# Fitting an antibody to the helices of a histidine kinase

The surface this antibody covers is mostly helical, with acidic side chains set among hydrophobic patches and the occasional arginine. It belongs to a histidine kinase from Devosiaceae, and the sequence shown may be just one domain of that protein.

Target sequence: MKPVTLPHPLYVQARGHLEQAIAVLSREPDAAPLIRLLDEAIDIAIELAHLPPSDITILRLTPSDEVRDKTGQE

The binder is an Fv, made of heavy-chain and light-chain variable domains.

Starting design: VH: QVHLQQSGAELMKPGASVKISCKATGYTSTVGIIEWVKQRPGHGLEWLGEINLGLGITHYNEKFKGKATFTTDTSSNTAYMQLSSLTSEDSAVYYCSRLLIFYGMAYWGQGTSVTVSS VL: DIVMTQATPSIPVTPGESVSISCRSNKSFLKLLQDTSIYWFLQRPGQSPRLLIFRISERASGVPDRFSGSGSGTAFTLRISRVEAADVGIYFCLQTYRLPLTFGAGTKLELK

In silico complex, binder last:
Amino acid sequence: MKPVTLPHPLYVQARGHLEQAIAVLSREPDAAPLIRLLDEAIDIAIELAHLPPSDITILRLTPSDEVRDKTGQE
Amino acid sequence: QVHLQQSGAELMKPGASVKISCKATGYTSTVGIIEWVKQRPGHGLEWLGEINLGLGITHYNEKFKGKATFTTDTSSNTAYMQLSSLTSEDSAVYYCSRLLIFYGMAYWGQGTSVTVSS
Amino acid sequence: DIVMTQATPSIPVTPGESVSISCRSNKSFLKLLQDTSIYWFLQRPGQSPRLLIFRISERASGVPDRFSGSGSGTAFTLRISRVEAADVGIYFCLQTYRLPLTFGAGTKLELK
């Protein structure tokens, strides 16, 4: 059993909202171009949720504690 | 790099069913929408439908509803298409594809040849 | 359904020529949405399709600048300047504006 990775909680929450938007729109054939954009946005949200903070802020380093504080309130 | 790997060629008899796989590799996360496309000689490309691999949501081209059925295995990042009640009209190369608007990329599997011999 | 029509099934060319390939839809696309909805592909013999142009006019990575796309509304064009032998194959447009997704029937580019 692999250890659980703790993704950034704001991106996890955002992903959930994006997924719900896709589900709501899926009955509407005219929504296809919006659904495709949302689908790709989910890919981005997943990638960002799993990035270490230093990869996101290489040129603007922030303390790791600050990033953990933002993710630890779930 | 993202890669779509399809299962191998199938030689089938009329009336049988066949299941084609499309495995997405090169990602660490579940992929989203996978398109299924049919190509017969002289008939161009026909969209069979799509499945959101992570959400399980399907849309079928009405022309192929009842012929094609899409399923997924999210743990292996694999999409499946089953073709039922095979006829010679089903002899074709079948592709899976993923289209990315923001990144300007399209990934296509290598194609799976299905031959239905009577 | 949206029908994408490529009226010319084959275009014979001499290397070095410039060619245009047309694709027309039977329905008008809303301008804000069409930018995400029109693609061009090349399929060389025995190969899977390769993306050339997305969003009507944007070149995919690795595609030479002699390929360009244009259009709006119902009419879209792929232009190939200075055609090379490696450009032979079938060119397809695709719309993703509405389900079902539909391809043009293809335009074969072949050497004279």

All structures and binding effects here are computed estimates that only experiments could confirm. Residues are numbered sequentially along each chain, not by an antibody scheme. Each step applies one or more swaps to the reference, the best design so far.

## 1. Heavy-chain G32R + L100P + I101F

Heavy-chain G32, in CDR-H1, grazes target D39 and D43. In CDR-H3, L100 rests against target E40, while I101 touches target L37 and hydrogen-bonds to E40 through its backbone. Is this variant predicted to improve on the reference?

No, it is a step backward. No reliable pose emerges, so the new contacts are unknown. Arginine may crowd the interface, or proline may distort the loop, but the swaps cannot be judged separately.

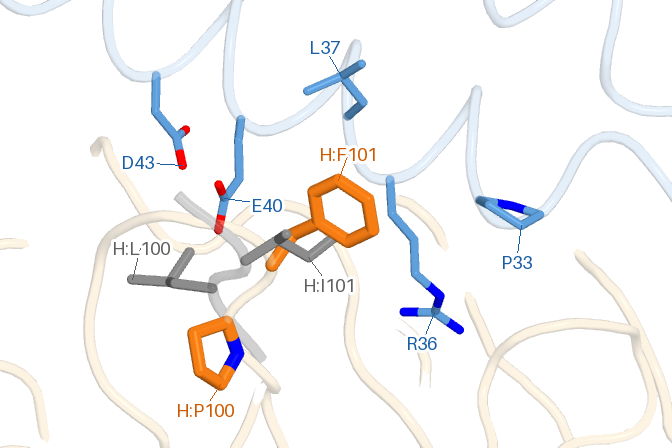
Heavy-chain L100P and I101F are shown near target R36, L37, E40 and D43, with old side chains gray, new ones orange and target residues blue. Here and below, any dashes link polar atoms that lie close in one sampled model; some don't hold up in repeat predictions, and the text doesn't count them.

## 2. Heavy-chain T28W + S29E

In CDR-H1, T28 has no lasting contact with the target, and S29 leans on target I46. If we introduce both swaps, should we expect the binder to improve?

Yes, an improvement is expected, and this becomes the reference. W28 lies against target K2, I46, E47 and H50, and hydrogen-bonds to E47. E29 keeps the I46 contact, adding a salt bridge to target R15 and a hydrogen bond to H50. A broad ring and a complementary charge plausibly both help, though their shares are unknown.

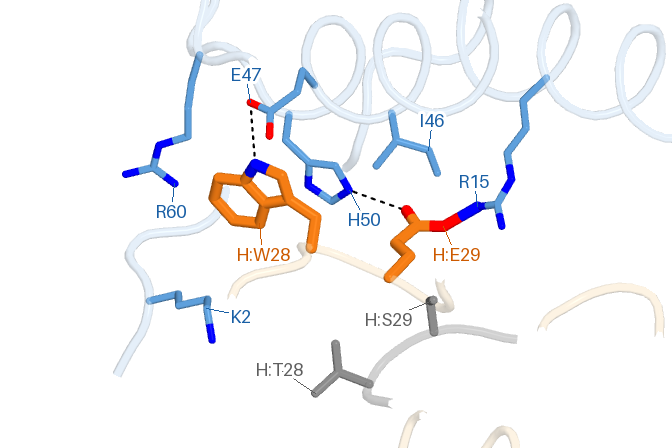
Heavy-chain T28W and S29E are shown with target K2, R15, I46, E47 and H50.

## 3. Heavy-chain W28T + G32R + I101S

Heavy-chain W28 covers the patch around target I46 and H50, G32 skims target D39, and the I101 backbone bonds to target E40. How would you characterise the predicted effect on binding?

It is strongly unfavourable. R32 forms salt bridges with target D39 and D43, and S101 keeps the backbone bond. However, T28 loses the tryptophan's contacts, the pose shifts, and hydrogen bonds from heavy-chain E29 to target H50 and heavy-chain I33 to target D39 disappear. The new charge pairs apparently cannot repay these losses.

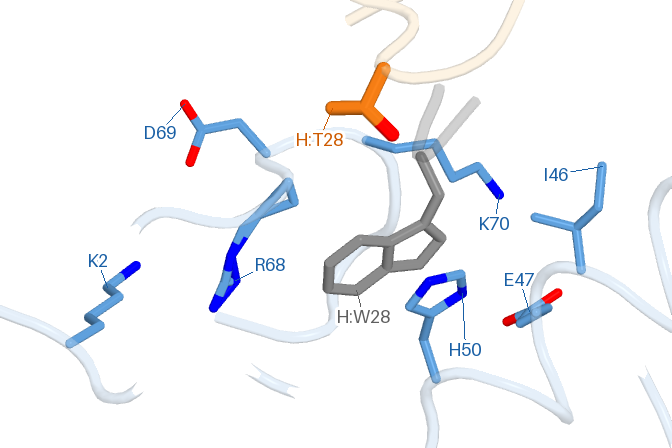
Heavy-chain W28T is shown with target K2, I46, E47 and H50.

## 4. Heavy-chain N52L

N52, in CDR-H2, only brushes target I22 and D39 in the current reference. Is the variant predicted to be a poorer binder?

Yes, it is poorer. L52 grazes I22 and no longer reaches D39. Asparagine hydrogen-bonds to D39 in the starting model, so a polar group may suit this spot better than a hydrocarbon that finds little to touch.

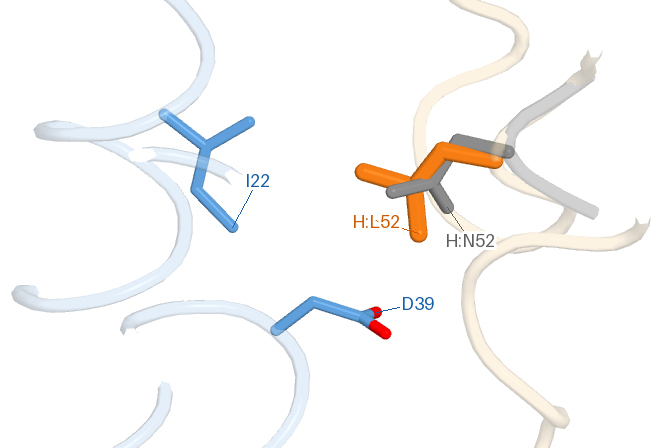
Heavy-chain N52L is shown with target I22 and D39.

## 5. Heavy-chain E50D + Y103F + Y107S

E50, in CDR-H2, forms a salt bridge with target R36. In CDR-H3, Y103 touches target E40 and I44 and bonds to E40 through its backbone, while Y107 has no regular target contact. Will the target be bound less tightly in the model?

Yes, less tightly. D50 keeps the salt bridge and S107 remains out of contact, but F103 retains only I44. Losing the hold on E40 is a possible cause, although none of these swaps is tested alone.

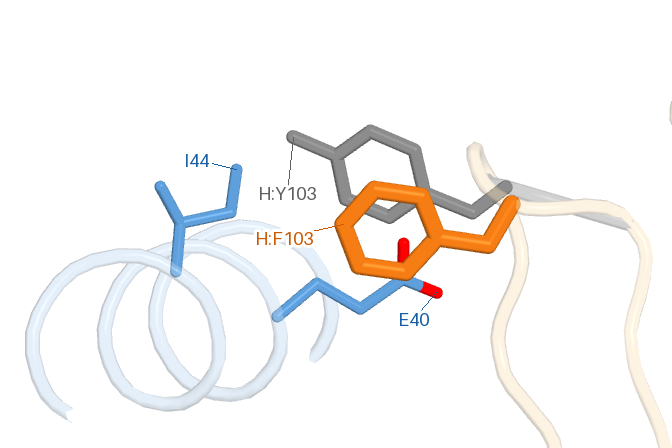
Heavy-chain Y103F is shown with target E40 and I44.

## 6. Heavy-chain G32D

G32 sits at the edge of contact with target D39. Does the prediction put this variant ahead of the reference?

No, it falls far behind, and the model cannot place the binder with confidence. Aspartate probably brings both unwelcome bulk and a repelling charge close to target D39 and D43.

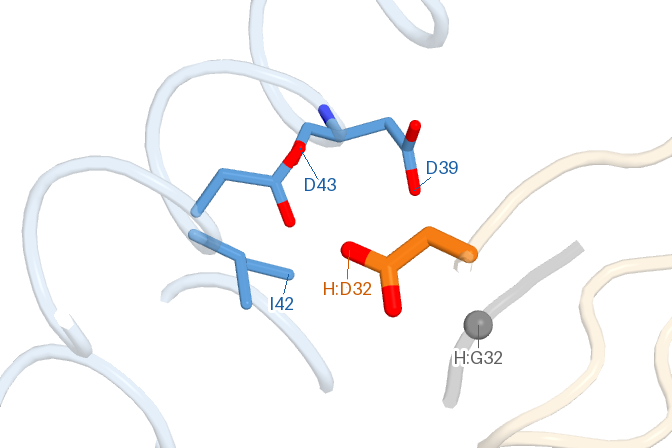
Heavy-chain G32D is shown with target D39, I42 and D43.

## 7. Light-chain L33F

L33, in CDR-L1, rests on target P33. Should we expect an improvement from phenylalanine here?

No, expect no meaningful change, so the reference stays. F33 meets the same proline, and light-chain T96 picks up contact with target R36. Either hydrophobic side chain seems adequate for covering P33.

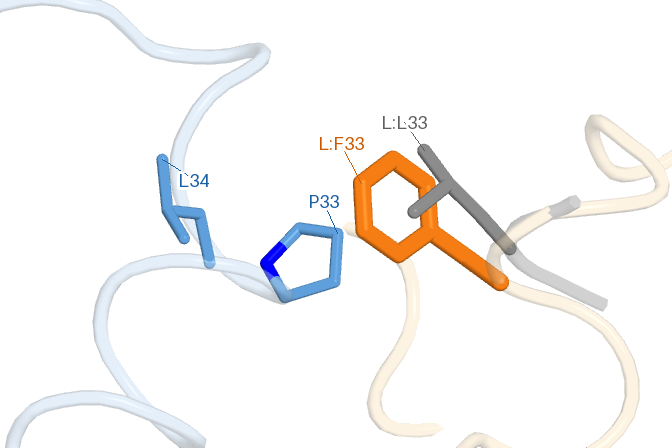
Light-chain L33F is shown with target P33 and L34.

## 8. Heavy-chain I101F + M105E and light-chain R98E

The heavy-chain I101 backbone bonds to target E40, and M105 makes no steady target contact. Light-chain R98, in CDR-L3, pairs with target D30. What is the computed effect on binding?

It is unfavourable. F101 keeps the backbone bond and reaches target R36, but the pose moves and neither new glutamate finds a target partner. Reversing the charge opposite D30 removes a salt bridge, which may account for part of the decline.

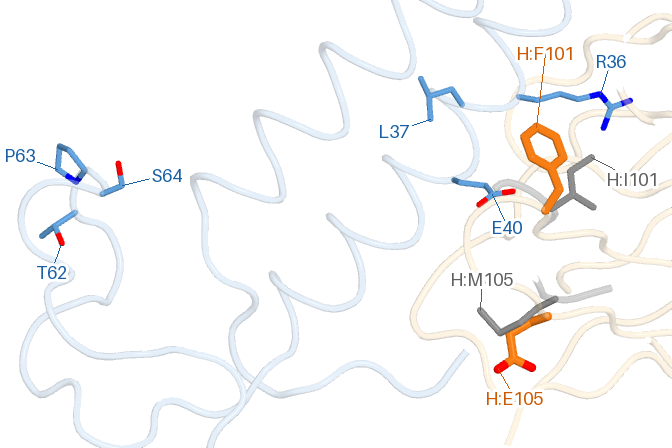
Heavy-chain I101F and M105E are shown with target R36, L37 and E40.

## 9. Heavy-chain E29L + I101F and light-chain R98Q

Heavy-chain E29 engages target R15, I46 and H50, and the I101 backbone bonds to target E40. Light-chain R98 forms its salt bridge with target D30. Is the variant a poorer binder in the prediction?

Yes, much poorer, with no dependable pose. Neither leucine nor glutamine can form a salt bridge, so the binder may lose anchors on both chains at once. The role of I101F remains unresolved.

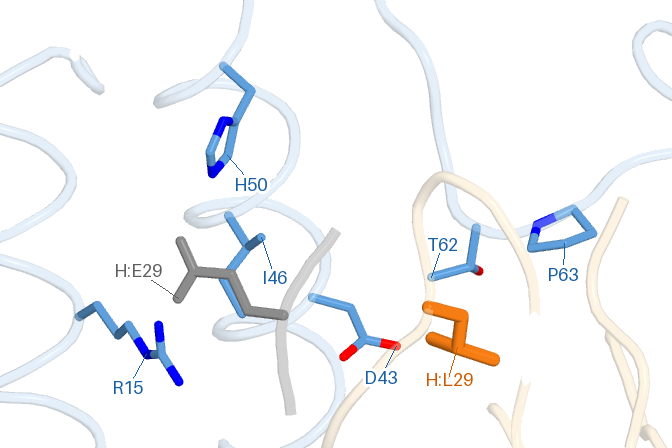
Heavy-chain E29L is shown near target R15, D43, I46 and H50, with the variant laid onto the earlier design's pose.

## 10. Heavy-chain I33V and light-chain Y97R

Heavy-chain I33 lies against target D39 and bonds to it through the backbone. Light-chain Y97, in CDR-L3, lightly touches target A32 and P33. Is a looser hold on the target expected?

Yes, a looser one. Yet V33 preserves the D39 contacts, and R97 gains a salt bridge to target D30 and a hydrogen bond to its backbone. The contacts do not explain the decline.

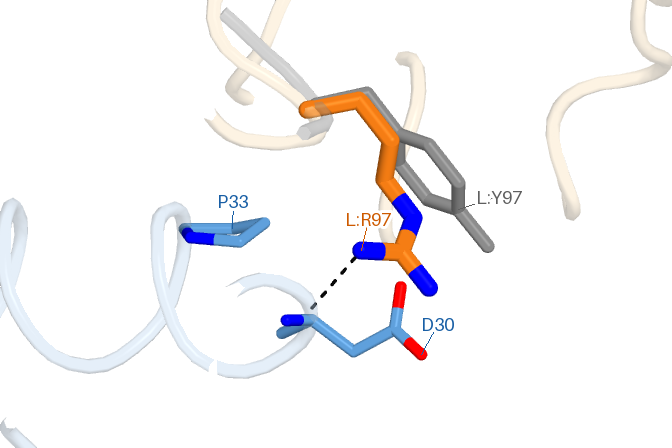
Light-chain Y97R is shown with target D30 and P33.

## 11. Heavy-chain L99R

L99, in CDR-H3, has no persistent contact with the target. Is this variant predicted to be an advance on the reference?

No, it is a large step backward. R99 lands close to target R36, and heavy-chain Y103 stops resting against target E40. Repulsion between the arginines is the likely cause: even on a largely acidic surface, the nearest charge matters.

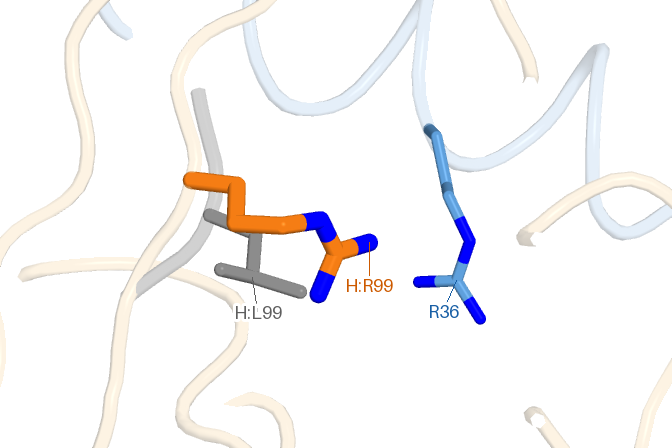
Heavy-chain L99R is shown with target R36.

## 12. Heavy-chain G54N + F102I + A106D

G54 in CDR-H2 and A106 in CDR-H3 make no steady target contacts. F102 touches target L37 and E40, with a backbone bond to E40. If we make these swaps, should the binder improve?

Yes, improvement is expected, and this is the new reference. N54 hydrogen-bonds to target E19, I102 adds target R36 to the old contacts, and D106 stays out of contact. The heavy-chain L99 backbone now bonds to R36 and L100 meets target D43, although heavy-chain E50 loses its salt bridge with R36. The added polar bond and a better-seated CDR-H3 may both contribute.

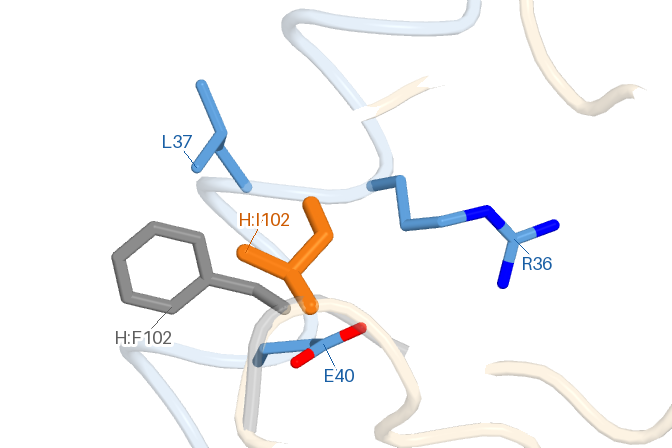
Heavy-chain F102I is shown with target R36, L37 and E40.

## 13. Heavy-chain G32N

G32 still makes only glancing contact with target D39. How does the modelled binding respond?

It suffers. N32 hydrogen-bonds to D39 and touches target I42, but the backbone bonds from heavy-chain I33 to D39 and heavy-chain L99 to target R36 are lost. Positive, negative and neutral replacements for G32 have all appeared in poorer designs, suggesting that glycine's small size or flexibility lets the neighbouring backbone sit properly.

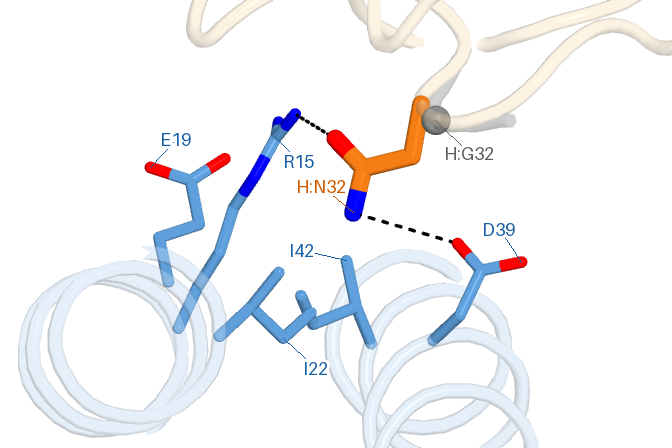
Heavy-chain G32N is shown with target R15, E19, I22, D39 and I42.

## 14. Heavy-chain Y103L

Y103 lies against target E40 and I44, and its backbone bonds to E40. Is the variant computed to bind more poorly than the reference?

No, it is predicted to bind better, and it becomes the reference. L103 keeps the same contacts, so these alone do not explain the gain. Leucine may simply fit beside I44 more comfortably while preserving the E40 bond, which the F103 variant in step 5 loses.

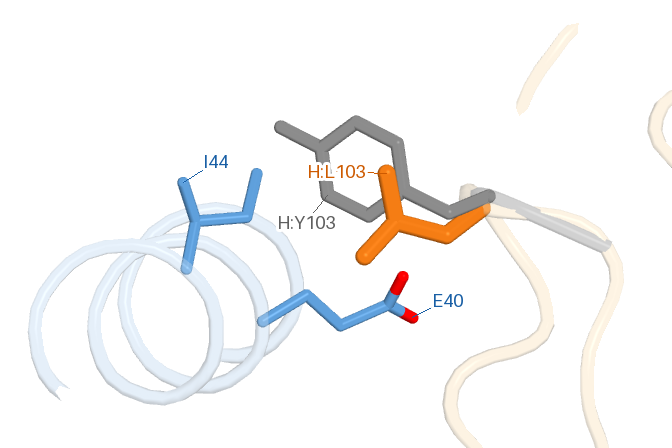
Heavy-chain Y103L is shown with target E40 and I44, with the old binder laid onto the new pose.

## 15. Heavy-chain T58A and light-chain T36M + T96S

Heavy-chain T58 in CDR-H2 and light-chain T36 in CDR-L1 have no stable target contact. Light-chain T96, in CDR-L3, rests against target R36. Does the model have the target bound less tightly afterwards?

No, about equally tightly, and the reference is kept. A58 remains out of contact. M36 reaches target P33 and L37, but light-chain L33 leaves P33. S96 only skims R36, which heavy-chain E50 and I101 now engage. The gains and losses seem to cancel.

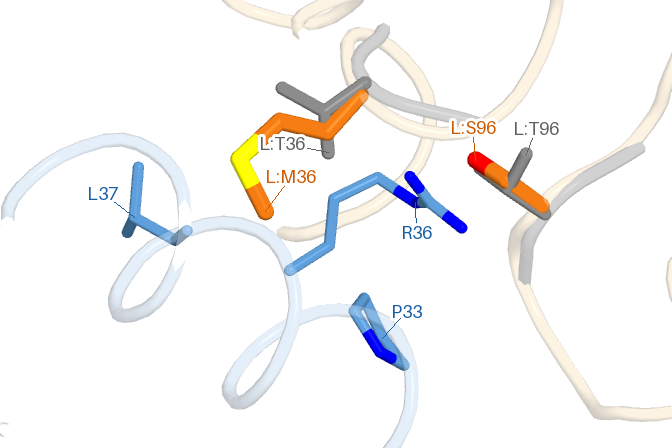
Light-chain T36M and T96S are shown with target P33, R36 and L37.

## 16. Light-chain D35S + T96S

D35, in CDR-L1, has no lasting target contact, while T96 leans on target R36. Is this variant predicted to improve on the reference?

No, it is roughly equal, so the reference stands. S35 finds no partner, and S96 just brushes target P33 and R36. Heavy-chain I101 again takes up contact with R36, perhaps compensating for the smaller serine.

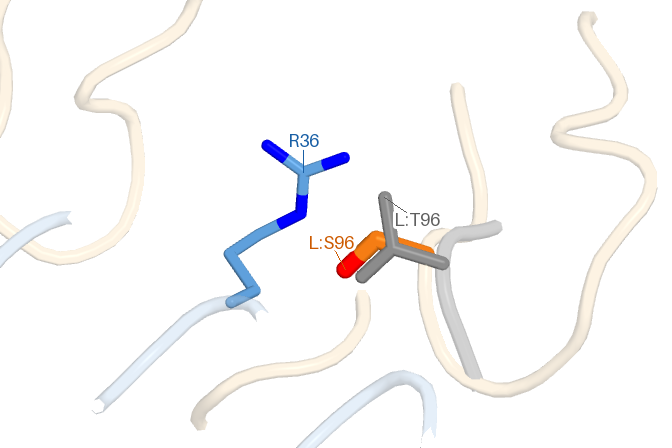
Light-chain T96S is shown with target R36.

## The resulting design

The best design is the one from step 14, carrying heavy-chain T28W + S29E + G54N + F102I + Y103L + A106D and the original light chain. It is predicted to bind far better than the starting design, with a confidently modelled interface.

Final design: VH: QVHLQQSGAELMKPGASVKISCKATGYWETVGIIEWVKQRPGHGLEWLGEINLNLGITHYNEKFKGKATFTTDTSSNTAYMQLSSLTSEDSAVYYCSRLLIILGMDYWGQGTSVTVSS VL: DIVMTQATPSIPVTPGESVSISCRSNKSFLKLLQDTSIYWFLQRPGQSPRLLIFRISERASGVPDRFSGSGSGTAFTLRISRVEAADVGIYFCLQTYRLPLTFGAGTKLELK

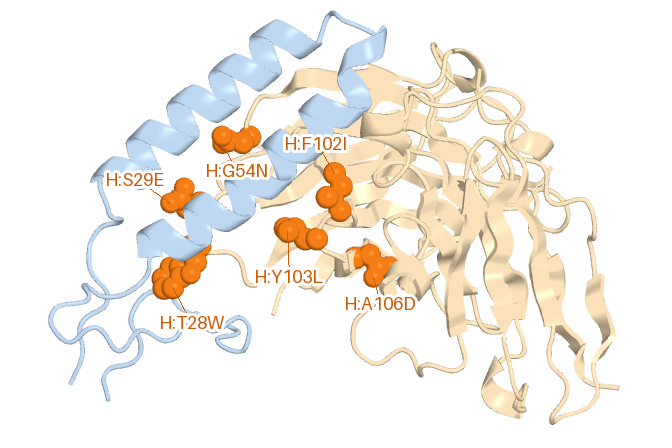
The whole final complex is shown with the target pale blue, the binder pale orange and side chains that differ from the start as orange spheres.

## What this target wants from a binder

At the centre, the predictions favor a close fit to target R36, D39, E40 and D43. Heavy-chain residues 101 to 103 hold E40 through their backbone, with aliphatic side chains at 102 and 103 covering target L37 and I44. The heavy-chain I33 backbone bonds to D39, heavy-chain R98 pairs with D39 and D43, and heavy-chain E35 pairs with R36.

Around this centre, they favor a large aromatic at heavy-chain 28 over target I46 and H50, together with an acid at 29 facing target R15. A hydrogen-bonding side chain at heavy-chain 54 meets target E19, while hydrophobic L55 and I57 cover target I22 and A23. The light chain supplies a positive charge at 98 for target D30 and a hydrophobic residue at 33 for target P33, and it tolerates modest changes at 35, 36 and 96.

The predictions argue against replacing heavy-chain G32, putting leucine at heavy-chain 52, or placing a positive charge at heavy-chain 99 beside target R36. They also favor preserving the backbone hydrogen bonds, since new side-chain contacts do not reliably make up for losing them.